# Reshaping a minibinder against holo-[acyl-carrier-protein] synthase

The starting design was a 68-residue helical minibinder that lay with its first and fourth helices against a largely helical face of holo-[acyl-carrier-protein] synthase from Betaproteobacteria. All structures and outcomes here were computed, and none was tested experimentally.

Target: MIVGIGTDVVVIARMRALYDRWGDRLVNRILGEQERQVFQARLGRGQAGLARAVSYLAKRFAAKEAVGKALGCGLSSPMSLHSLQVLNNAAGAPQAVAQKGLASYLSERGLVVHISVSDEQDLAQAFAIVESQPPLSSH

Starting binder: NSSSSSSSDEFFDIIQFFRLIFRIFGDAFENGDDDYRDKLYKLIENGNEEEADKLLDEIVEIFFALED

Predicted structure:
């Protein structure tokens, strides 16, 4: 059963302006450790690497906002920018990976988070669904 | 100009830029957020973009100091 939905859009140029201004401090604020490794790897890929890295940053922020909206708490507890990482699975698809207190919150409530992330030249877009897995209905 | 005149877009863009910053750093600012937000909005309304820019840098340094 779907119990929440959320969407978010980030103008990539605005994220670029923030990155140009505050650099790695901004990245560390938004991204968890595994996400930061991906960001740095993209950043190191020549002249196009910066644009790809900033798009990555914007997409991850949009996804975290979308999940917070779908959960109904925004970026307040149990959500934070570091309570969720958005990491690619083996097929290359982005997956919401809950950390720490968010992981416990979802597990205790039987909640599963699904995301979709995309970008066009100037927009990073994310969509999130929170699904309730009903307990065994023997009751 | 109906093609998104740069003057009109600049003021709207500044407001959206600050909203993005507060979305990113808002949990770090809970106790002081309203004072800085009001001050920024007044500076923008009055056309004091240079002062707004300086205040923004001050706000972000406070955010980063709270993060350690």
């Amino acid at each position: 059963m779907i119990v929440g939905i959320g969407t978010d859009v980030v103008v990539i140029a605005r994220m670029r302006a923030l990155y140009d201004r505050w650099g790695d401090r901004l990245v560390n604020r938004i991204l968890g450790e595994q996400e930061r490794q991906v960001f740095q790897a993209r950043l190191g890929r020549g002249q196009a690497g910066l644009a790809r890295a900033v798009s990555y940053l914007a997409k991850r922020f949009a996804a975290k906002e979308a999940v917070g909206k779908a959960l109904g708490c925004g970026l307040s507890s149990p959500m934070s920018l570091h309570s969720l990482q958005v990491l690619n699975n083996a097929a290359g698809a982005p997956q919401a990976v809950a950390q720490k207190g968010l992981a416990s919150y979802l597990s205790e409530r039987g909640l599963v988070v699904h995301i979709s992330v995309s970008d066009e030249q100037d927009l990073a877009q994310a969509f999130a669904i929170v699904e309730s897995q009903p307990p065994l209905s023997s009751h | 100009n109906s093609s998104s005149s740069s003057s009109s877009d600049e003021f709207f863009d500044i407001i959206q830029f600050f909203r993005l910053i507060f979305r990113i750093f808002g949990d770090a600012f809970e106790n002081g957020d309203d004072d800085y937000r009001d001050k920024l909005y007044k500076l923008i309304e009055n056309g004091n973009e240079e002062e707004a820019d300086k205040l923004l840098d001050e706000i972000v340094e406070i955010f980063f100091a709270l993060e350690d």

The binder's first helix covered a hydrophobic patch formed by target M15, L18, L26, I30 and F61. Its fourth helix lay over target W22 and paired acidic side chains with target R21, R25 and R29. Each trial modified the baseline, the best design up to that point.

## Trial 1

F25Y, D27E, D57N and F64A came together. Binder F25 had touched target L26 and R29, and F64 target W22 and R25, while D27 and D57 paired with target R29 and R21, respectively. For this binder, the set was predicted to hinder binding severely. No reliable pose emerged, perhaps because an aromatic contact and a charge pair went at once.

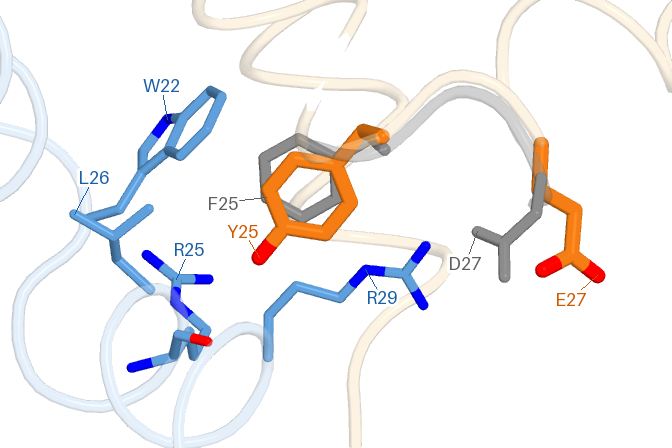
F25Y and D27E near target W22, R25, L26 and R29, with old side chains gray, new ones orange and target residues blue. These views use one predicted model apiece and draw its polar contacts as dashes; the text follows the consensus of the predictions, so the two can differ.

## Trial 2

S8R changed a binder residue with no lasting target contact, and F17D one resting on target L18. The modelled variant bound more tightly and became the baseline. Binder D17 still touched target L18 and added a salt bridge to target R14, the likeliest source of the gain, although S8R came with it.

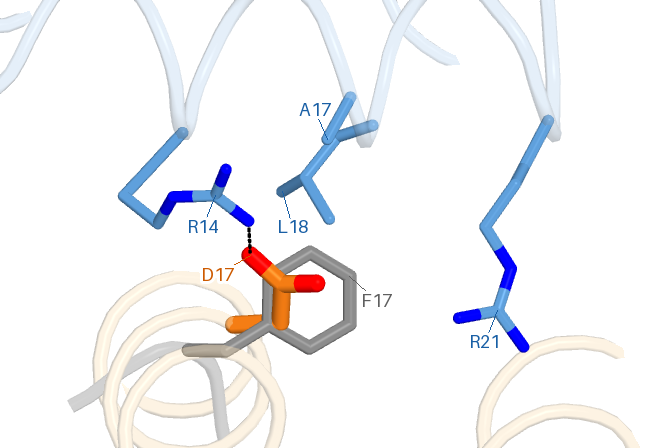
F17D beside target R14, A17, L18 and R21.

## Trial 3

L20R, I24E, L56E and F64E put charges on the binder where L20 and I24 had covered the hydrophobic patch and L56 and F64 had bordered target W22. This was a large predicted loss for binding. The complex had no dependable pose, probably reflecting the cost of burying charge against nonpolar surface.

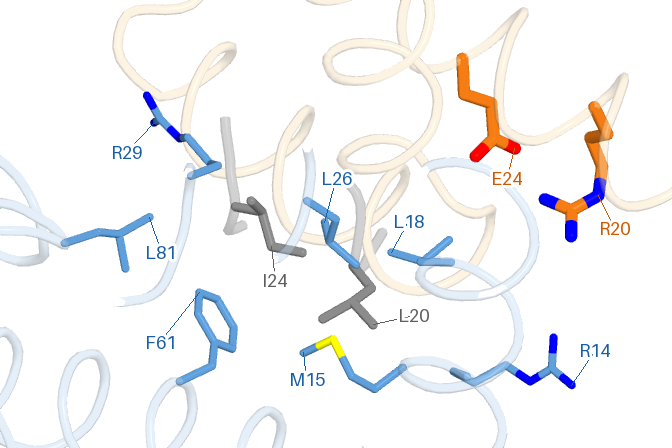
I24E and L20R, overlaid on the baseline pose, near target M15, L18, L26 and F61.

## Trial 4

I21R, R23V and E61D altered the binder's contacts with target L18 and W22 (from I21), D8 and E65 (from R23), and R25 (from E61). Affinity was computed to fall steeply, and the binder could not be placed with confidence. Valine cannot form arginine's salt bridges, though the other substitutions may also have hurt.

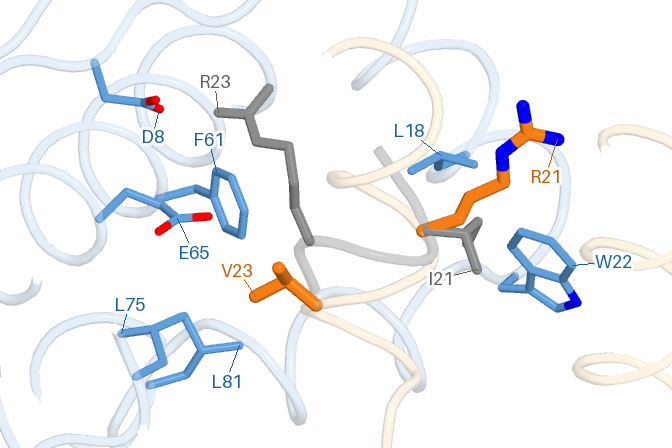
R23V and I21R near target D8, L18, W22 and E65.

## Trial 5

Q16E, I21L, E51A and D53S came next. Binder Q16 had touched target R14, I21 target L18 and W22, and D53 target R21, while E51 had no partner. The binder's predicted hold was essentially unchanged, so the baseline stayed. Its L21 only grazed target L18, but S53 hydrogen-bonded to target R21, perhaps compensating for the lost salt bridge.

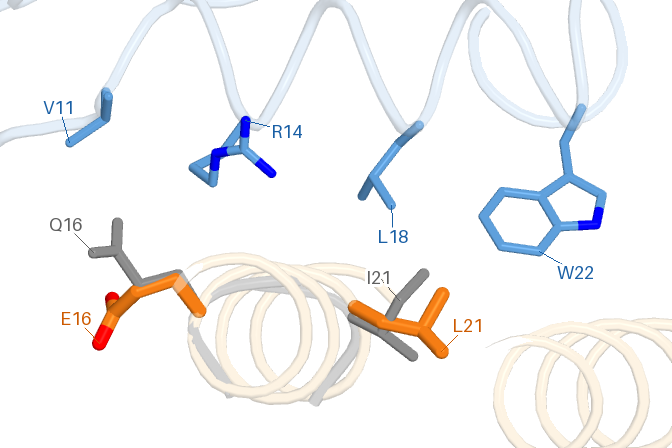
I21L and Q16E near target R14, L18 and W22.

## Trial 6

I21L was combined with F11A, E30G and E67A. Binder I21 had touched target L18 and W22, and E67 paired with target R29; the others made no steady contact. The set was predicted to be about neutral and was not kept. Binder L21 preserved the packing and A67 still touched target R29, suggesting that salt bridge was dispensable.

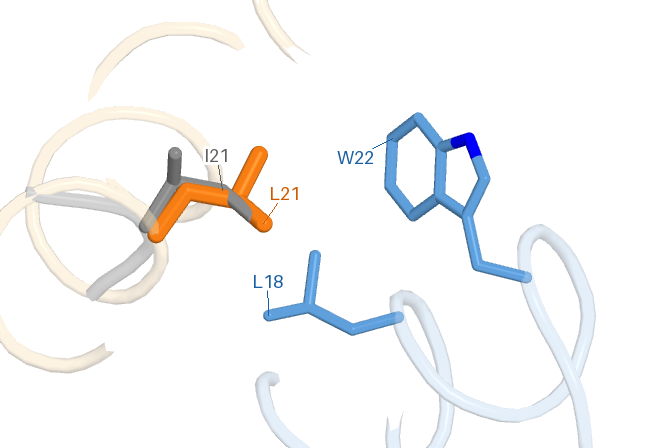
I21L beside target L18 and W22.

## Trial 7

The substitutions were Q16I, L20M, R23K and E67K. Binder Q16 had touched target R14, L20 the hydrophobic patch, R23 target D8 and E65, and E67 target R29. The modelled variant bound less tightly than the baseline. Binder M20 missed target F61, K23 made no salt bridge, and K67 brought like charge near target R29, all plausible costs.

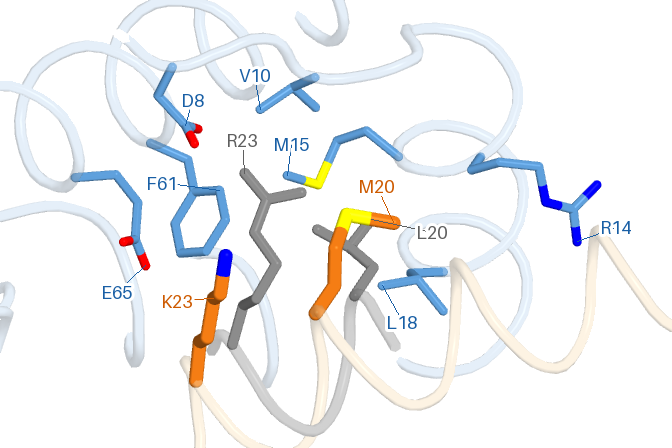
R23K and L20M near target D8, M15, L18, F61 and E65.

## Trial 8

E10R, D13E and V60G followed. Binder E10 had no steady partner, D13 paired with target R14, and V60 lay on target W22. This was a predicted gain for binding and gave a new baseline. Binder E13 kept the salt bridge and G60 scarcely reached target W22, while L56, F64 and D27 picked up target R21, L26 and S76, respectively. The binder may have settled slightly differently, though the responsible substitution was unclear.

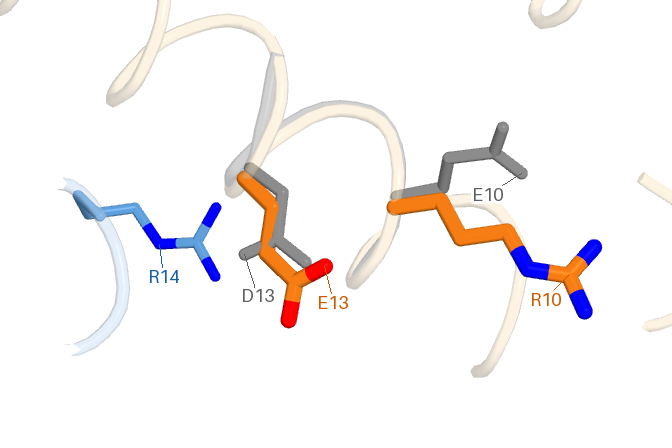
D13E and E10R near target R14.

## Trial 9

I21N, I24Q, F25Y and D57E changed binder residues that had met target W22 (I21), R29, I30 and F61 (I24), R29 (F25) and R21 (D57). Computed affinity dropped sharply, with no trustworthy pose. Polar amides were probably poor replacements for isoleucines on nonpolar surface.

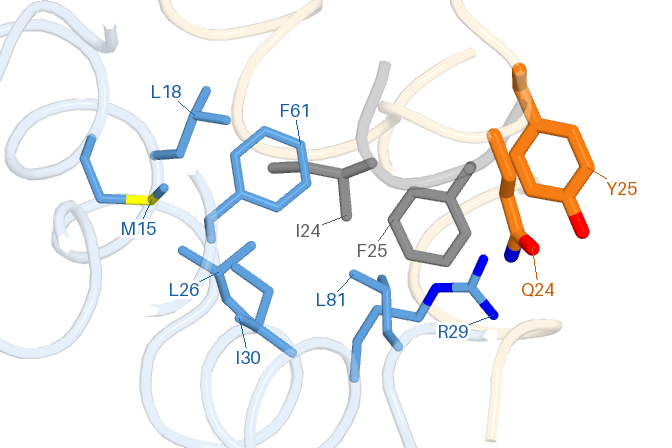
I24Q and F25Y, overlaid on the baseline pose, near target L26, R29, I30 and F61.

## Trial 10

I24V, D57R and F64W were tested together. Binder I24 had touched target R29, I30 and F61, D57 target R21, and F64 target W22, R25 and L26. The predicted hold loosened greatly. Although binder W64 added contact with target R29, V24 stopped packing against it, and R57 faced target R21 with like charge. Repulsion and thinner packing probably outweighed the larger ring.

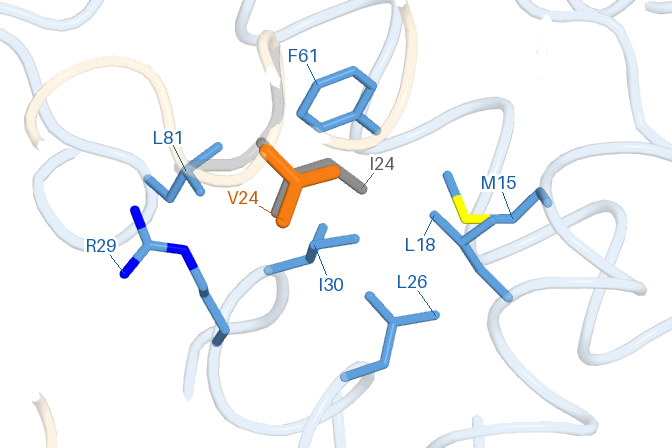
I24V among target L26, R29, I30 and F61.

## Trial 11

Q16R, I21L, I44L and D53S came next. Binder Q16, I21 and D53 had met target R14, W22 and R21, respectively; I44 had no partner. The set was predicted to help binding and was carried forward. Binder L21 and S53 kept those partners, L20 reached target V10, I24 reached target M15, and E13 gained a backbone hydrogen bond with target R14. Closer seating of the first helix may have offset placing binder R16 beside that like charge.

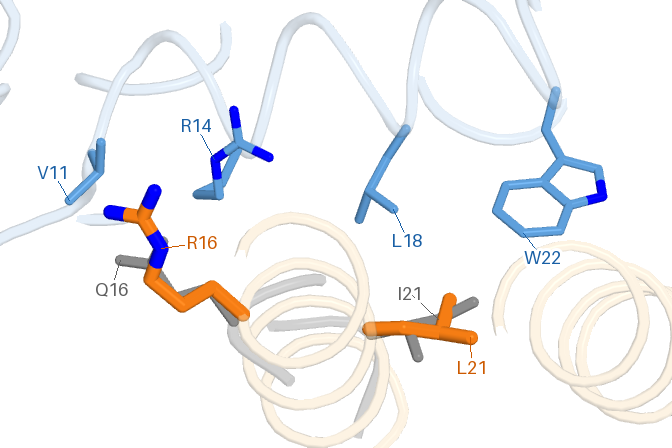
I21L and Q16R near target R14, L18 and W22.

## Trial 12

D17A and E61Q removed the binder acids paired with target R14 and R25, respectively. The modelled variant bound far less tightly. Binder A17 merely brushed target L18, and Q61 target W22. Binder E13 took up a salt bridge with target R14, apparently too little to replace the lost pairings.

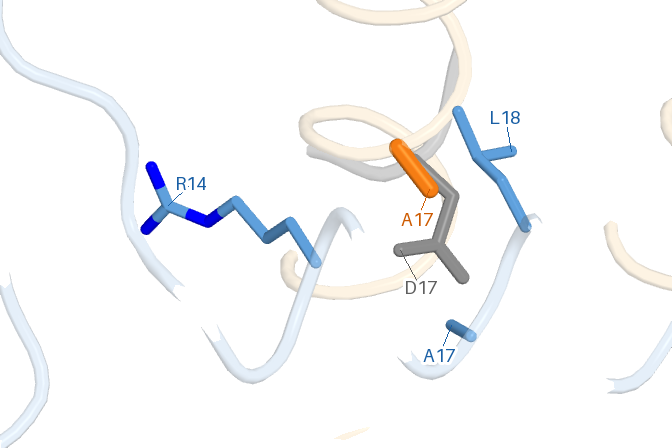
D17A beside target R14, A17 and L18.

## Trial 13

I24V, F25L, E61P and E67L came together. Binder I24 had sat in the hydrophobic patch, F25 and E67 against target R29, and E61 against target W22 and R25. This was a large predicted loss. Binder V24 no longer reached target M15, and P61 and L67 made no salt bridges. Proline may also have distorted the fourth helix.

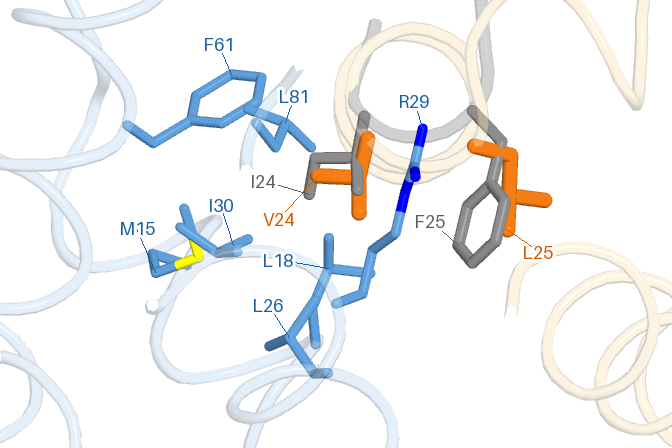
I24V and F25L near target M15, L26, R29 and F61.

## Trial 14

The substitutions were L21I, L56A, F64M and E67Y. Binder L21, L56 and F64 had all rested on target W22, and E67 paired with target R29. Computed affinity fell heavily, and no convincing pose remained. Since isoleucine had served at binder position 21 before, thinner cover of target W22 by the fourth helix seemed the likelier cause.

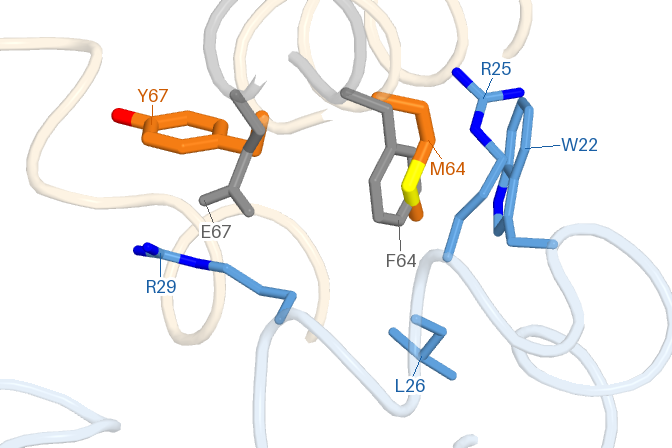
F64M and E67Y near target W22, R25, L26 and R29.

## Trial 15

D27P, L43A and E49G changed binder residues with little target contact, only D27 grazing target S76. The predicted hold loosened. Binder P27 had no steady partner, and E13 lost its backbone hydrogen bond with target R14. The contacts explained little, and the binder's own fold may have suffered.

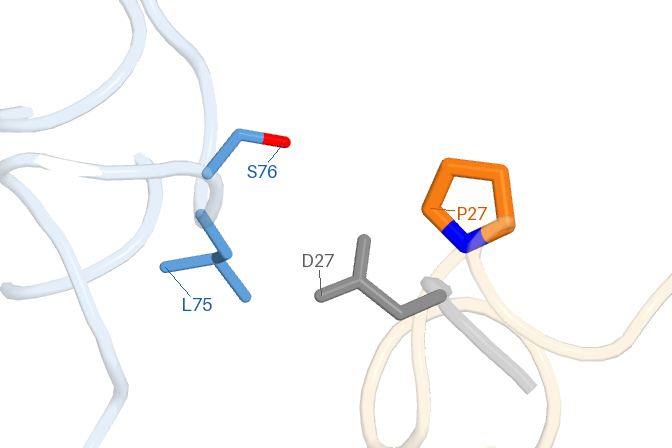
D27P near target L75 and S76.

## Trial 16

N1P and K39R changed binder residues that made no lasting target contact. The pair was predicted to be about neutral and was not adopted. Neither new side chain engaged the target, consistent with that result.

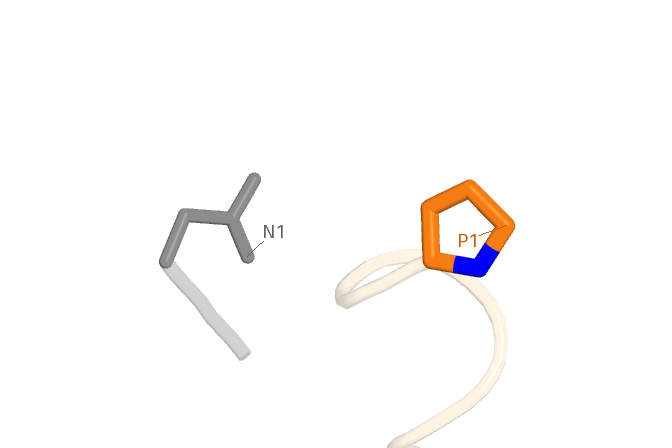
N1P, with the old binder overlaid on the new pose and no target residue near enough to draw.

## Trial 17

R16E, D17Y and N31Q followed. Binder R16 had touched target R14, D17 paired with it, and N31 had no partner. The modelled variant bound much less tightly. Binder Y17 reached target A17, L18 and W22 but gave up the salt bridge, and E16 touched target R14 without forming one. As with D17A, losing the aspartate was a likely cost.

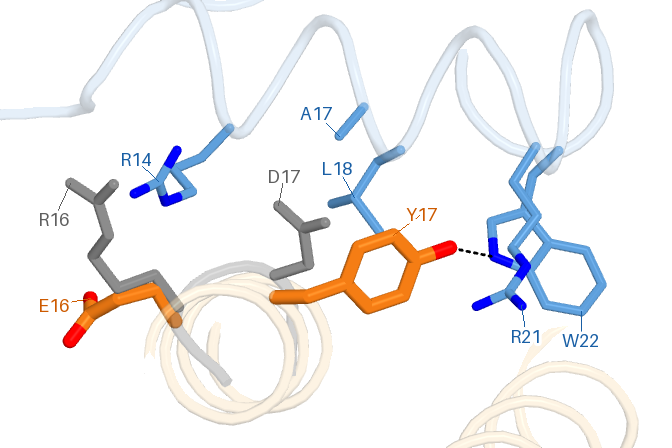
D17Y and R16E near target R14, A17, L18 and W22.

## Trial 18

L20F, D27E, L56Y and E61K came together. Binder L20 had sat in the hydrophobic patch, D27 grazed target S76, L56 touched target R21 and W22, and E61 paired with target R25. This was a large predicted loss. Binder F20 kept leucine's partners, but Y56 and L21 left target W22 and K61 could not pair with target R25, which together may explain the drop.

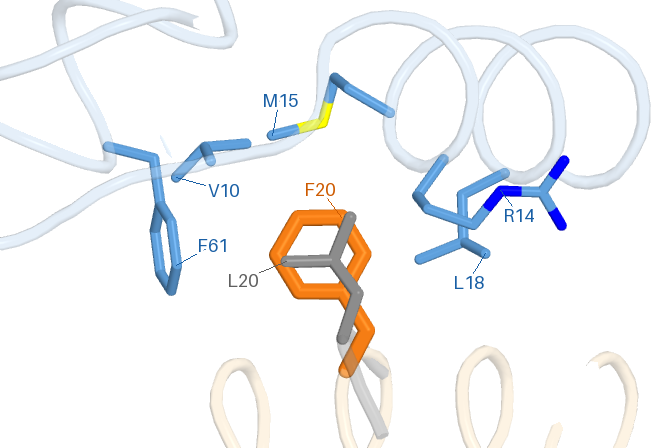
L20F among target V10, R14, M15, L18 and F61.

## Trial 19

I15G and I62E replaced binder isoleucines that had no steady target contact. Computed affinity fell. The new residues made no contact either, and binder E13 lost its backbone hydrogen bond with target R14. The isoleucines may have supported the binder's helices, an effect the interface would not directly show.

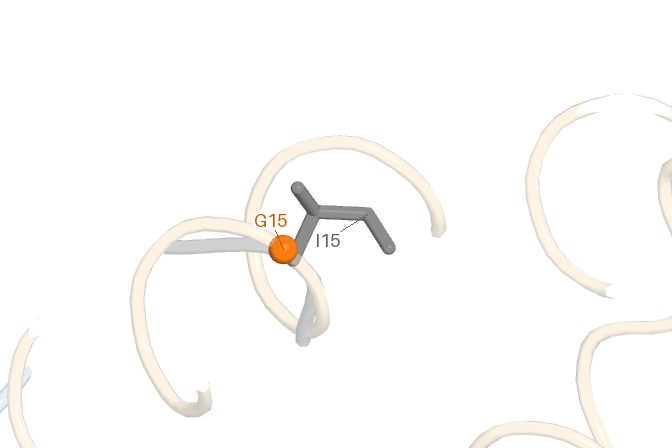
I15G, with no target residue near enough to draw.

## The overall best design

The design from trial 11 was the best, with predicted binding far better than the start's and a confidently modelled interface. It carried S8R, E10R, D13E, Q16R, F17D, I21L, I44L, D53S and V60G.

Final binder: NSSSSSSRDRFFEIIRDFRLLFRIFGDAFENGDDDYRDKLYKLLENGNEEEASKLLDEIGEIFFALED

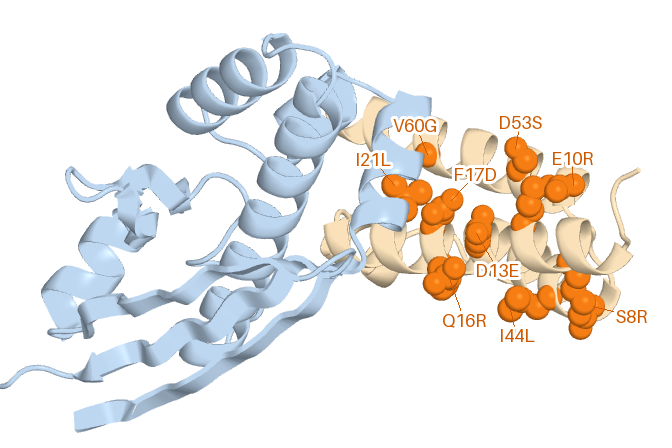
The final complex, with the target pale blue, the binder pale orange and side chains that differ from the start as orange spheres.

## What the target wants

Substitutions always came in groups, so preferences at single positions remained inferences. The predictions favored a nonpolar center, with binder L20 and I24 on the patch around target M15 and F61, F25 beside target R29, and leucine or isoleucine at 21 joining L56 and F64 around target W22.

Around that center they favored complementary charges: binder D17 for target R14, D57 for target R21, E61 for target R25, and R23 for target D8 and E65. Binder positions 13, 16, 53, 60 and 67 tolerated some change, including serine at 53 and alanine at 67.

The predictions argued against polar or charged residues in the center, against trimming binder I24 or replacing F64, and against removing or reversing the charges at binder positions 17, 23, 57 and 61. They also favored caution with hydrophobic residues away from the interface, which may hold the binder in shape.